# Swapping residues in a minibinder against a Paracoccaceae tail terminator

The target is a tail terminator from Paracoccaceae.

Target sequence: MTHYRTAYRNAVKDAIAGDAAFGDFTFLPAWSQKIDPSQLPVFGVATPSEGSSRQGGDTVHRVTTVRVAMKVVEAGDIEAELDDLSFDIEALVLPVLEPLSHIVELNSTATSTEAGGERKTGTLVMDFSVTRFTDAGNAT

Starting binder: HRRNVRLRAPLWLESADGARYPARLRLMANPDTGEARFALHARDPAGNPSVSYGRHEVPADITDDELVELARRVAEEEYGAPVDPDEVEVTR

Here is the predicted structure of the unmutated complex.
């Protein structure tokens, strides 16, 4: 039996890794580790937080953050590259999370870039909000 | 380079009850994969968000005018929403 948060992470990882647009990306199982520039481009998937609240009786409302993070190198317009990657990720991730949840939404998209040289490094972080209802005794 | 197709004005969808509500279509052609991916974002008349996804194969030499026509066909054929081609923008 796979924990539902693990099911989220696996579905997202498989959708991205299996898509032709990400064929040269390396999956990093532990994103928080220092990332060697020679490994780029890379992506990671995490569930860094979850909020829980009781919904009448024995039902627990769970809102899990599913985070996709990417780091890439681009010689051209890094901002446009990150924008285009974010569109791909949204279109891949939302459909695979929908059947695992009551509702899923893209909550936030954050980008950053490192100045320097001819080639720029960009980071993209996308947080998806995934809602699930669980029985109170089964969610601890 | 990827090319992005967006509409300057919302599409108007119709619910089963006949209520009209706005949506936004984005299509992105990727020359490296030979595909155009699209997403349609809407809020129905009750305020519930929805997103619909799809993709089409596109030739590597597809022109901007052909991408505009693809976006028009997606909107009209997939979603029943007419598009004014003059409201379609392609960016690189």
């Amino acid at each position: 039996m796979t924990h539902y948060r693990t099911a989220y992470r696996n579905a997202v990882k498989d959708a991205i890794a299996g898509d032709a647009a990400f064929g040269d990306f390396t999956f990093l199982p532990a994103w928080s580790q220092k990332i060697d520039p020679s490994q780029l481009p890379v992506f990671g998937v995490a569930t860094p937080s979850e909020g829980s609240s009781r919904q009448g009786g024995d039902t627990v409302h769970r809102v899990t953050t599913v985070r996709v993070a990417m780091k890439v190198v681009e010689a051209g317009d890094i901002e446009a590259e990150l924008d285009d990657l974010s569109f791909d990720i949204e279109a891949l991730v939302l459909p695979v999370l929908e059947p695992l949840s009551h509702i899923v939404e893209l909550n936030s998209t954050a980008t950053s870039t490192e100045a320097g040289g001819e080639r720029k490094t960009g980071t993209l972080v996308m947080d998806f909000s995934v809602t699930r209802f669980t029985d109170a005794g089964n969610a601890t | 380079h990827r090319r992005n197709v967006r509409l300057r004005a919302p599409l108007w969808l119709e619910s089963a009850d006949g209520a009209r509500y706005p949506a936004r279509l984005r299509l992105m052609a990727n020359p490296d994969t030979g595909e155009a991916r699209f997403a349609l974002h809407a809020r129905d008349p009750a305020g519930n968000p929805s997103v619909s996804y799809g993709r089409h194969e596109v030739p590597a030499d597809i022109t901007d005018d052909e991408l505009v026509e693809l976006a028009r066909r997606v909107a009209e054929e997939e979603y029943g929403a007419p598009v004014d081609p003059d409201e379609v923008e392609v960016t690189r």

Every structure and binding effect here is computed, and none has been measured.

## Round 1: alanine 39 to glycine

Q: Is alanine 39 to glycine predicted to strengthen binding?

A: Yes, and this design becomes the reference. The binder's Ala39, on strand 3, rests against the target's Phe87, while glycine only grazes that ring. Losing a little packing does not explain the gain.

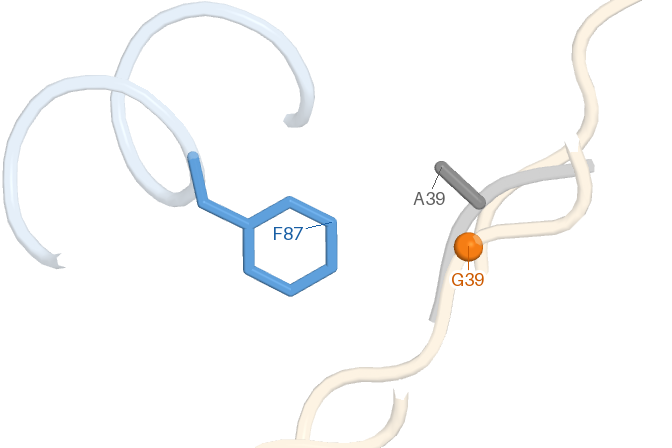
Alanine 39 to glycine beside Phe87, with the old side chain gray, the new one orange and target residues blue. Throughout, dashed lines are the polar contacts of just the one model drawn; the text follows the consensus of the predictions, so the two can differ.

## Round 2: arginine 26 to asparagine, threonine 33 to aspartate, tyrosine 53 to phenylalanine

Q: Are these three swaps deleterious to predicted binding?

A: Yes, severely, and no reliable complex emerges. In the reference, the binder's Arg26 forms a salt bridge with the target's Asp84, Thr33 lies against its Ala20 and Ala21, and Tyr53 hydrogen-bonds to its Glu90. The swaps remove a positive charge, add a negative one and delete a hydroxyl, so the cause cannot be singled out.

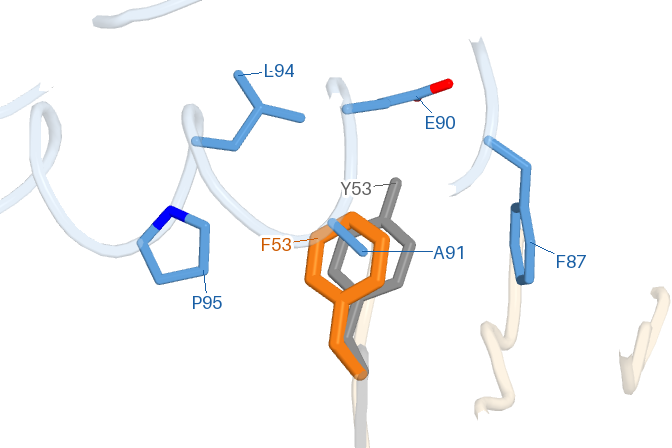
Tyrosine 53 to phenylalanine, overlaid on the reference pose near the target's Glu90, Ala91 and Leu94.

## Round 3: arginine 26 to valine, arginine 37 to leucine, histidine 41 to leucine

Q: How do these three swaps affect modelled binding strength?

A: It falls sharply, leaving the binder's placement uncertain. In the reference, the binder's Arg26 pairs with the target's Asp84, Arg37 bridges its Asp19 and Asp88, and His41 touches its Glu90. Hydrophobic replacements cannot form salt bridges, a plausible cost on such an acidic surface.

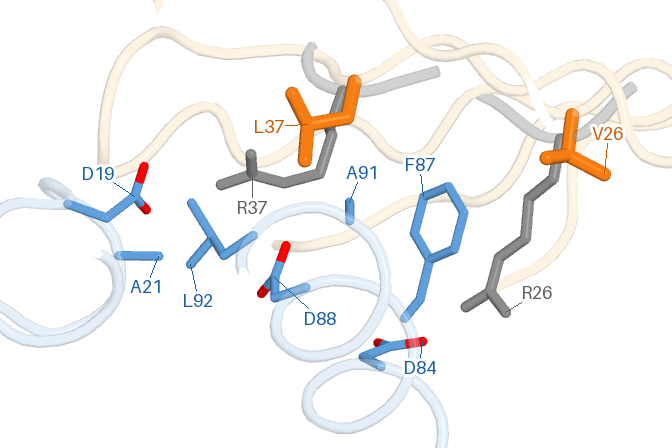
Arginine 37 to leucine and arginine 26 to valine, overlaid on the reference pose near the target's Asp19, Asp84, Phe87 and Asp88.

## Round 4: arginine 37 to lysine

Q: Should we expect arginine 37 to lysine to strengthen binding?

A: No, predicted binding gets much weaker. On the binder's strand 3, lysine keeps the salt bridges to the target's Asp19 and Asp88. It touches the target's Leu92 but loses arginine's packing against Phe87, Asp88 and Ala91. Charge alone seems insufficient, and arginine's broad, flat tip may fit this spot better.

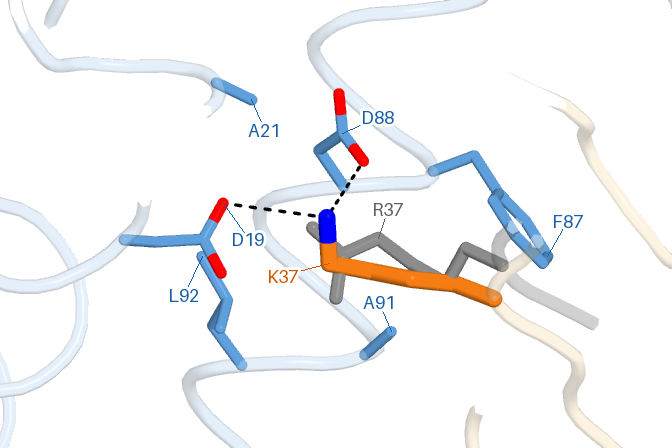
Arginine 37 to lysine among the target's Asp19, Phe87, Asp88, Ala91 and Leu92.

## Round 5: histidine 41 to arginine

Q: Is histidine 41 to arginine deleterious to computed binding?

A: Yes, strongly. The binder's His41, on strand 3, sits against the target's Glu90. Arginine looks like a natural partner for that acid, yet this variant has no dependable pose, and the contacts offer no explanation.

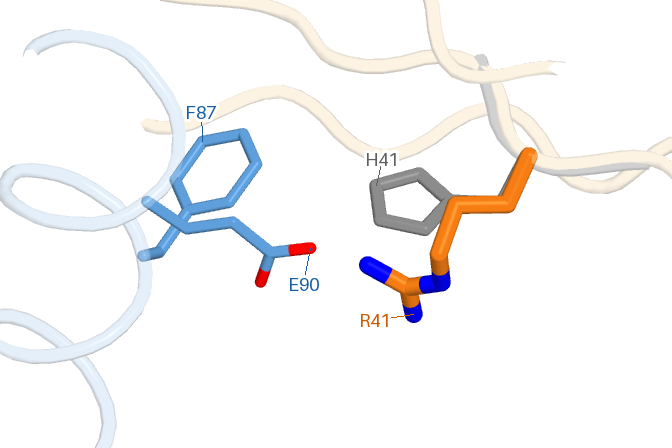
Histidine 41 to arginine, overlaid on the reference pose near the target's Phe87 and Glu90.

## Round 6: arginine 2 to lysine, phenylalanine 38 to glutamate, glycine 39 to glutamine

Q: What do these three swaps do to predicted binding strength?

A: It drops steeply, with no trustworthy complex. In the reference, the binder's loop residue Arg2 bridges the target's Glu81 and Asp88, while Phe38 and Gly39 just brush its Phe87. Trading an aromatic ring for a charge could unsettle strand 3, but any of the swaps may be responsible.

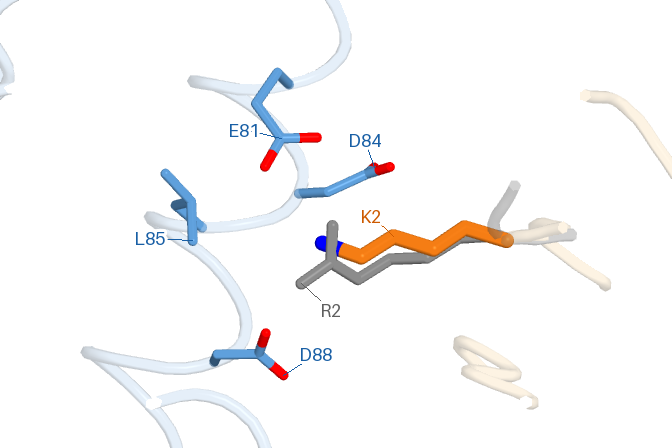
Arginine 2 to lysine, overlaid on the reference pose near the target's Glu81, Asp84 and Asp88.

## Round 7: arginine 2 to asparagine, methionine 28 to tyrosine, histidine 41 to leucine

Q: Are these three swaps predicted to strengthen binding?

A: No, modelled binding is far weaker and the docking is unresolved. The binder's Arg2 loses the charge that pairs with the target's Glu81 and Asp88. A rigid ring replaces Met28, which lies against the target's Asp84 and Phe87, and a nonpolar group replaces His41 beside its Glu90. This round cannot separate their effects.

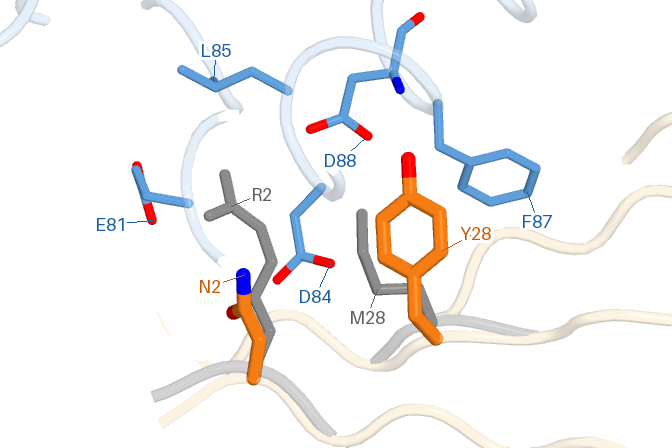
Methionine 28 to tyrosine and arginine 2 to asparagine, overlaid on the reference pose near the target's Glu81, Asp84, Phe87 and Asp88.

## Round 8: valine 51 to glycine

Q: Is valine 51 to glycine expected to be deleterious to binding?

A: Yes, badly so, and no convincing pose remains. The binder's Val51 makes only glancing contact with the target's Leu94, too little to explain the loss. Valine favors strands and glycine loosens them, so the swap may destabilize the binder's strand 4.

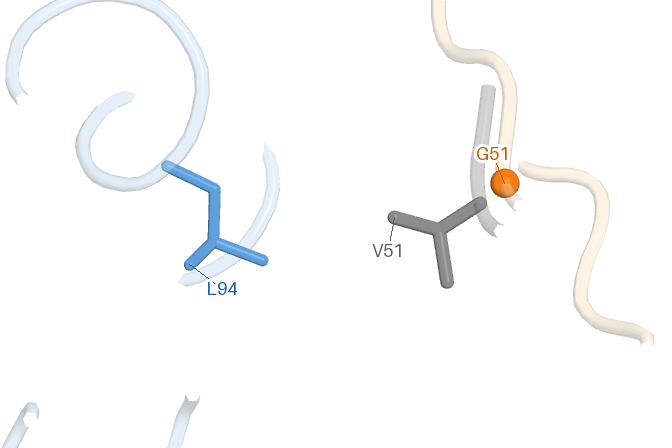
Valine 51 to glycine, overlaid on the reference pose near the target's Leu94.

## Round 9: arginine 26 to glutamate

Q: What impact does arginine 26 to glutamate have on computed binding strength?

A: It decreases greatly. On the binder's strand 2, glutamate still leans on the target's Phe87 but cannot keep the salt bridge to Asp84. The binder's Arg2 picks up Asp84 and lets go of the target's Asp88. In this setting, the charge reversal appears to disturb the surrounding ion pairs.

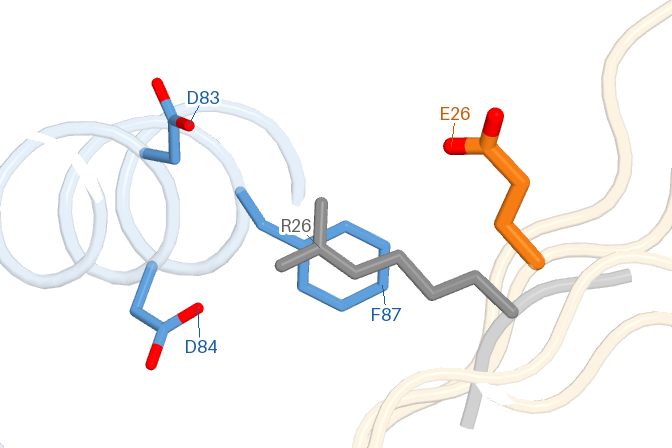
Arginine 26 to glutamate near the target's Asp83, Asp84 and Phe87.

## Round 10: asparagine 30 to aspartate

Q: Does asparagine 30 to aspartate strengthen modelled binding?

A: No, it weakens it considerably, and the complex becomes uncertain. The binder's Asn30, on strand 2, only skims the target's Ala21. Extra negative charge may be unwelcome near an acidic target, though that faint contact does not establish a cause.

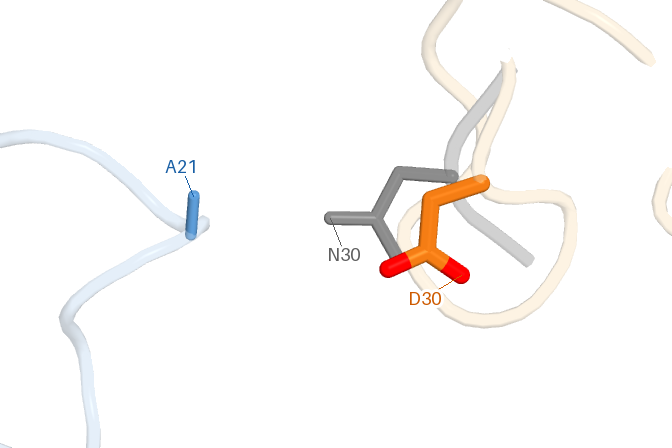
Asparagine 30 to aspartate, overlaid on the reference pose near the target's Ala21.

## Round 11: methionine 28 to tyrosine

Q: Is methionine 28 to tyrosine, on its own, deleterious to predicted binding?

A: Yes, heavily, again without a reliable pose. The binder's Met28, on strand 2, nestles against the target's Asp84 and Phe87, where a flexible chain probably fits better than a bulky ring. This swap alone could account for round 7, although that does not clear the other two.

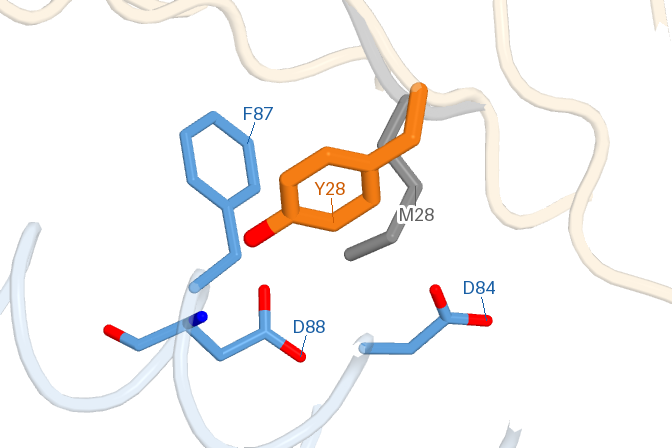
Methionine 28 to tyrosine, overlaid on the reference pose near the target's Asp84, Phe87 and Asp88.

## Round 12: arginine 55 to lysine

Q: How does arginine 55 to lysine affect expected binding strength?

A: It increases, so Lys55 joins Gly39 in the new reference. Both arginine and lysine reach from the binder's strand 4 to form a salt bridge with the target's Asp19, which leaves the gain unexplained. Unlike position 37, this site has no listed packing role, which may be why it accepts lysine.

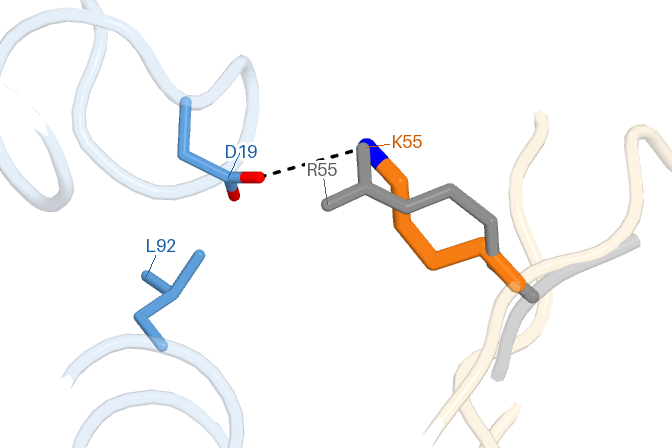
Arginine 55 to lysine near the target's Asp19 and Leu92.

## Round 13: arginine 26 to glutamate, glycine 39 to methionine, histidine 41 to arginine

Q: Are these three swaps together predicted to strengthen binding?

A: Yes, and all three enter the reference. The binder's Met39 packs against the target's Phe87, Glu90 and Ala91, where glycine offered almost nothing, and Arg41 forms a salt bridge with Glu90. Glu26 stays against the target's Phe87 but gives up Asp84, which now pairs with the binder's Arg6.

Elsewhere, the binder's Arg2 loses its contacts, Arg37 gains the target's Leu92, and Tyr53 hydrogen-bonds to its Glu98. Glu26 and Arg41 each hurt predicted binding when tried alone in an earlier reference, so their effects evidently depend on context. No single swap can take the credit.

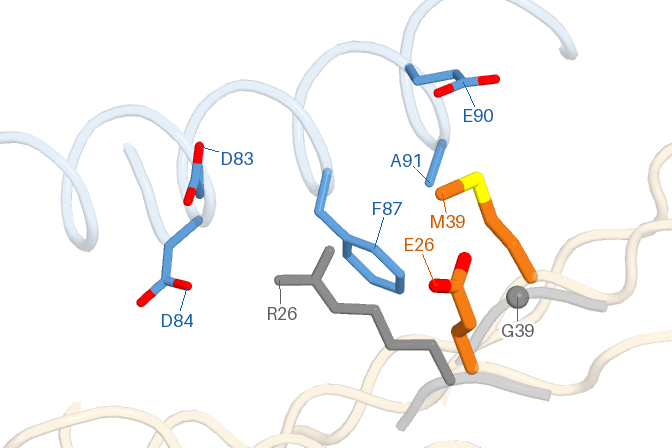
Arginine 26 to glutamate and glycine 39 to methionine near the target's Asp84, Phe87, Glu90 and Ala91.

## Round 14: glutamate 89 to aspartate

Q: Is glutamate 89 to aspartate deleterious to modelled binding?

A: No, it is roughly neutral, and the reference keeps glutamate. Neither side chain at this position on the binder's strand 5 makes lasting contact with the target, so a shorter acid plausibly changes little.

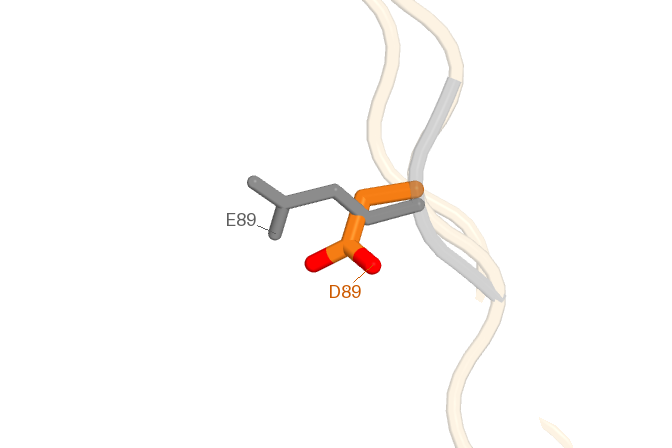
Glutamate 89 to aspartate, with no target residue near enough to draw.

## Round 15: glutamate 26 to valine

Q: What does glutamate 26 to valine do to predicted binding strength?

A: It decreases markedly. Both binder residues lie against the target's Phe87, so the contacts do not explain the drop. A more hydrophobic side chain is not automatically better beside an aromatic ring.

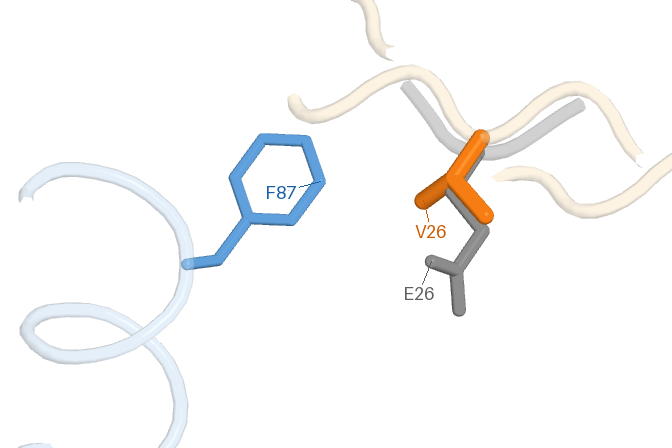
Glutamate 26 to valine beside the target's Phe87.

## Round 16: arginine 6 to tyrosine

Q: Does arginine 6 to tyrosine strengthen computed binding?

A: No, it gets weaker. On the binder's strand 1, tyrosine replaces the salt bridge to the target's Asp84 with a hydrogen bond and packs against Asp84 and Phe87. Meanwhile, the binder's Arg37 loses its hold on Phe87. The new contacts apparently do not repay those losses.

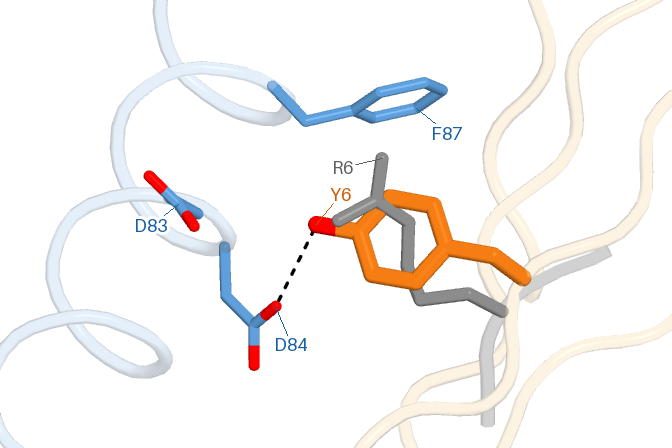
Arginine 6 to tyrosine near the target's Asp83, Asp84 and Phe87.

## Round 17: leucine 27 to valine

Q: Is leucine 27 to valine expected to be deleterious to binding?

A: No, it is about neutral, and the reference keeps leucine. The binder's Leu27, on strand 2, scarcely reaches the target's Phe87, and valine makes no consistent contact. There seems to be little to lose here.

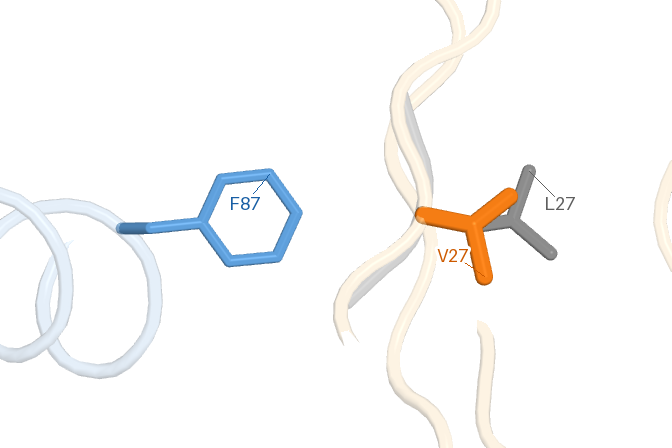
Leucine 27 to valine near the target's Phe87.

## The final design

The best design is the reference from round 13, carrying Glu26, Met39, Arg41 and Lys55. It is predicted to bind far better than the start, with a confidently modelled interface.

Final binder: HRRNVRLRAPLWLESADGARYPARLELMANPDTGEARFMLRARDPAGNPSVSYGKHEVPADITDDELVELARRVAEEEYGAPVDPDEVEVTR

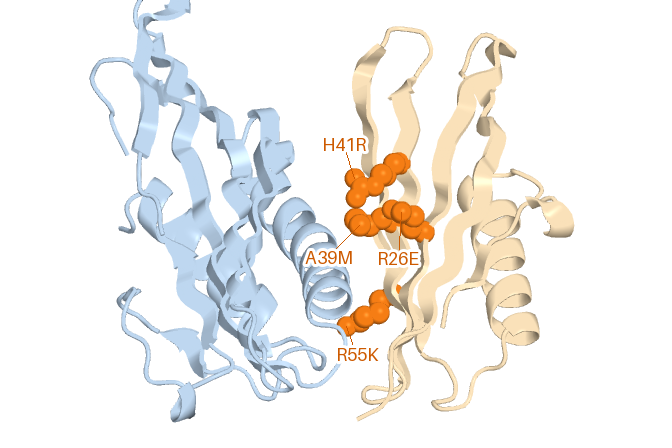
The final complex, with the target pale blue, the binder pale orange and side chains that differ from the start as orange spheres.

## What this target wants

The predictions favor a binder that covers the target's Phe87 and Ala91 while supplying positive partners for the surrounding acids. Binder position 37 prefers arginine, which combines packing with salt bridges to the target's Asp19 and Asp88. Lysine at 55 also pairs with Asp19, and arginine at 6 serves the target's Asp84 better than tyrosine does.

Flexible methionines at binder positions 28 and 39 pack around the target's Phe87, with Met39 supported only as part of a set with Glu26 and Arg41. The binder's Tyr53 covers the target's Ala91, Leu94 and Pro95 and offers a hydroxyl to Glu98.

On the binder, the predictions argue against lysine at 37, tyrosine at 28, valine at 26, aspartate at 30 and glycine at 51. They also caution against adding Glu26 or Arg41 alone, since each appears in an improved design only in combination.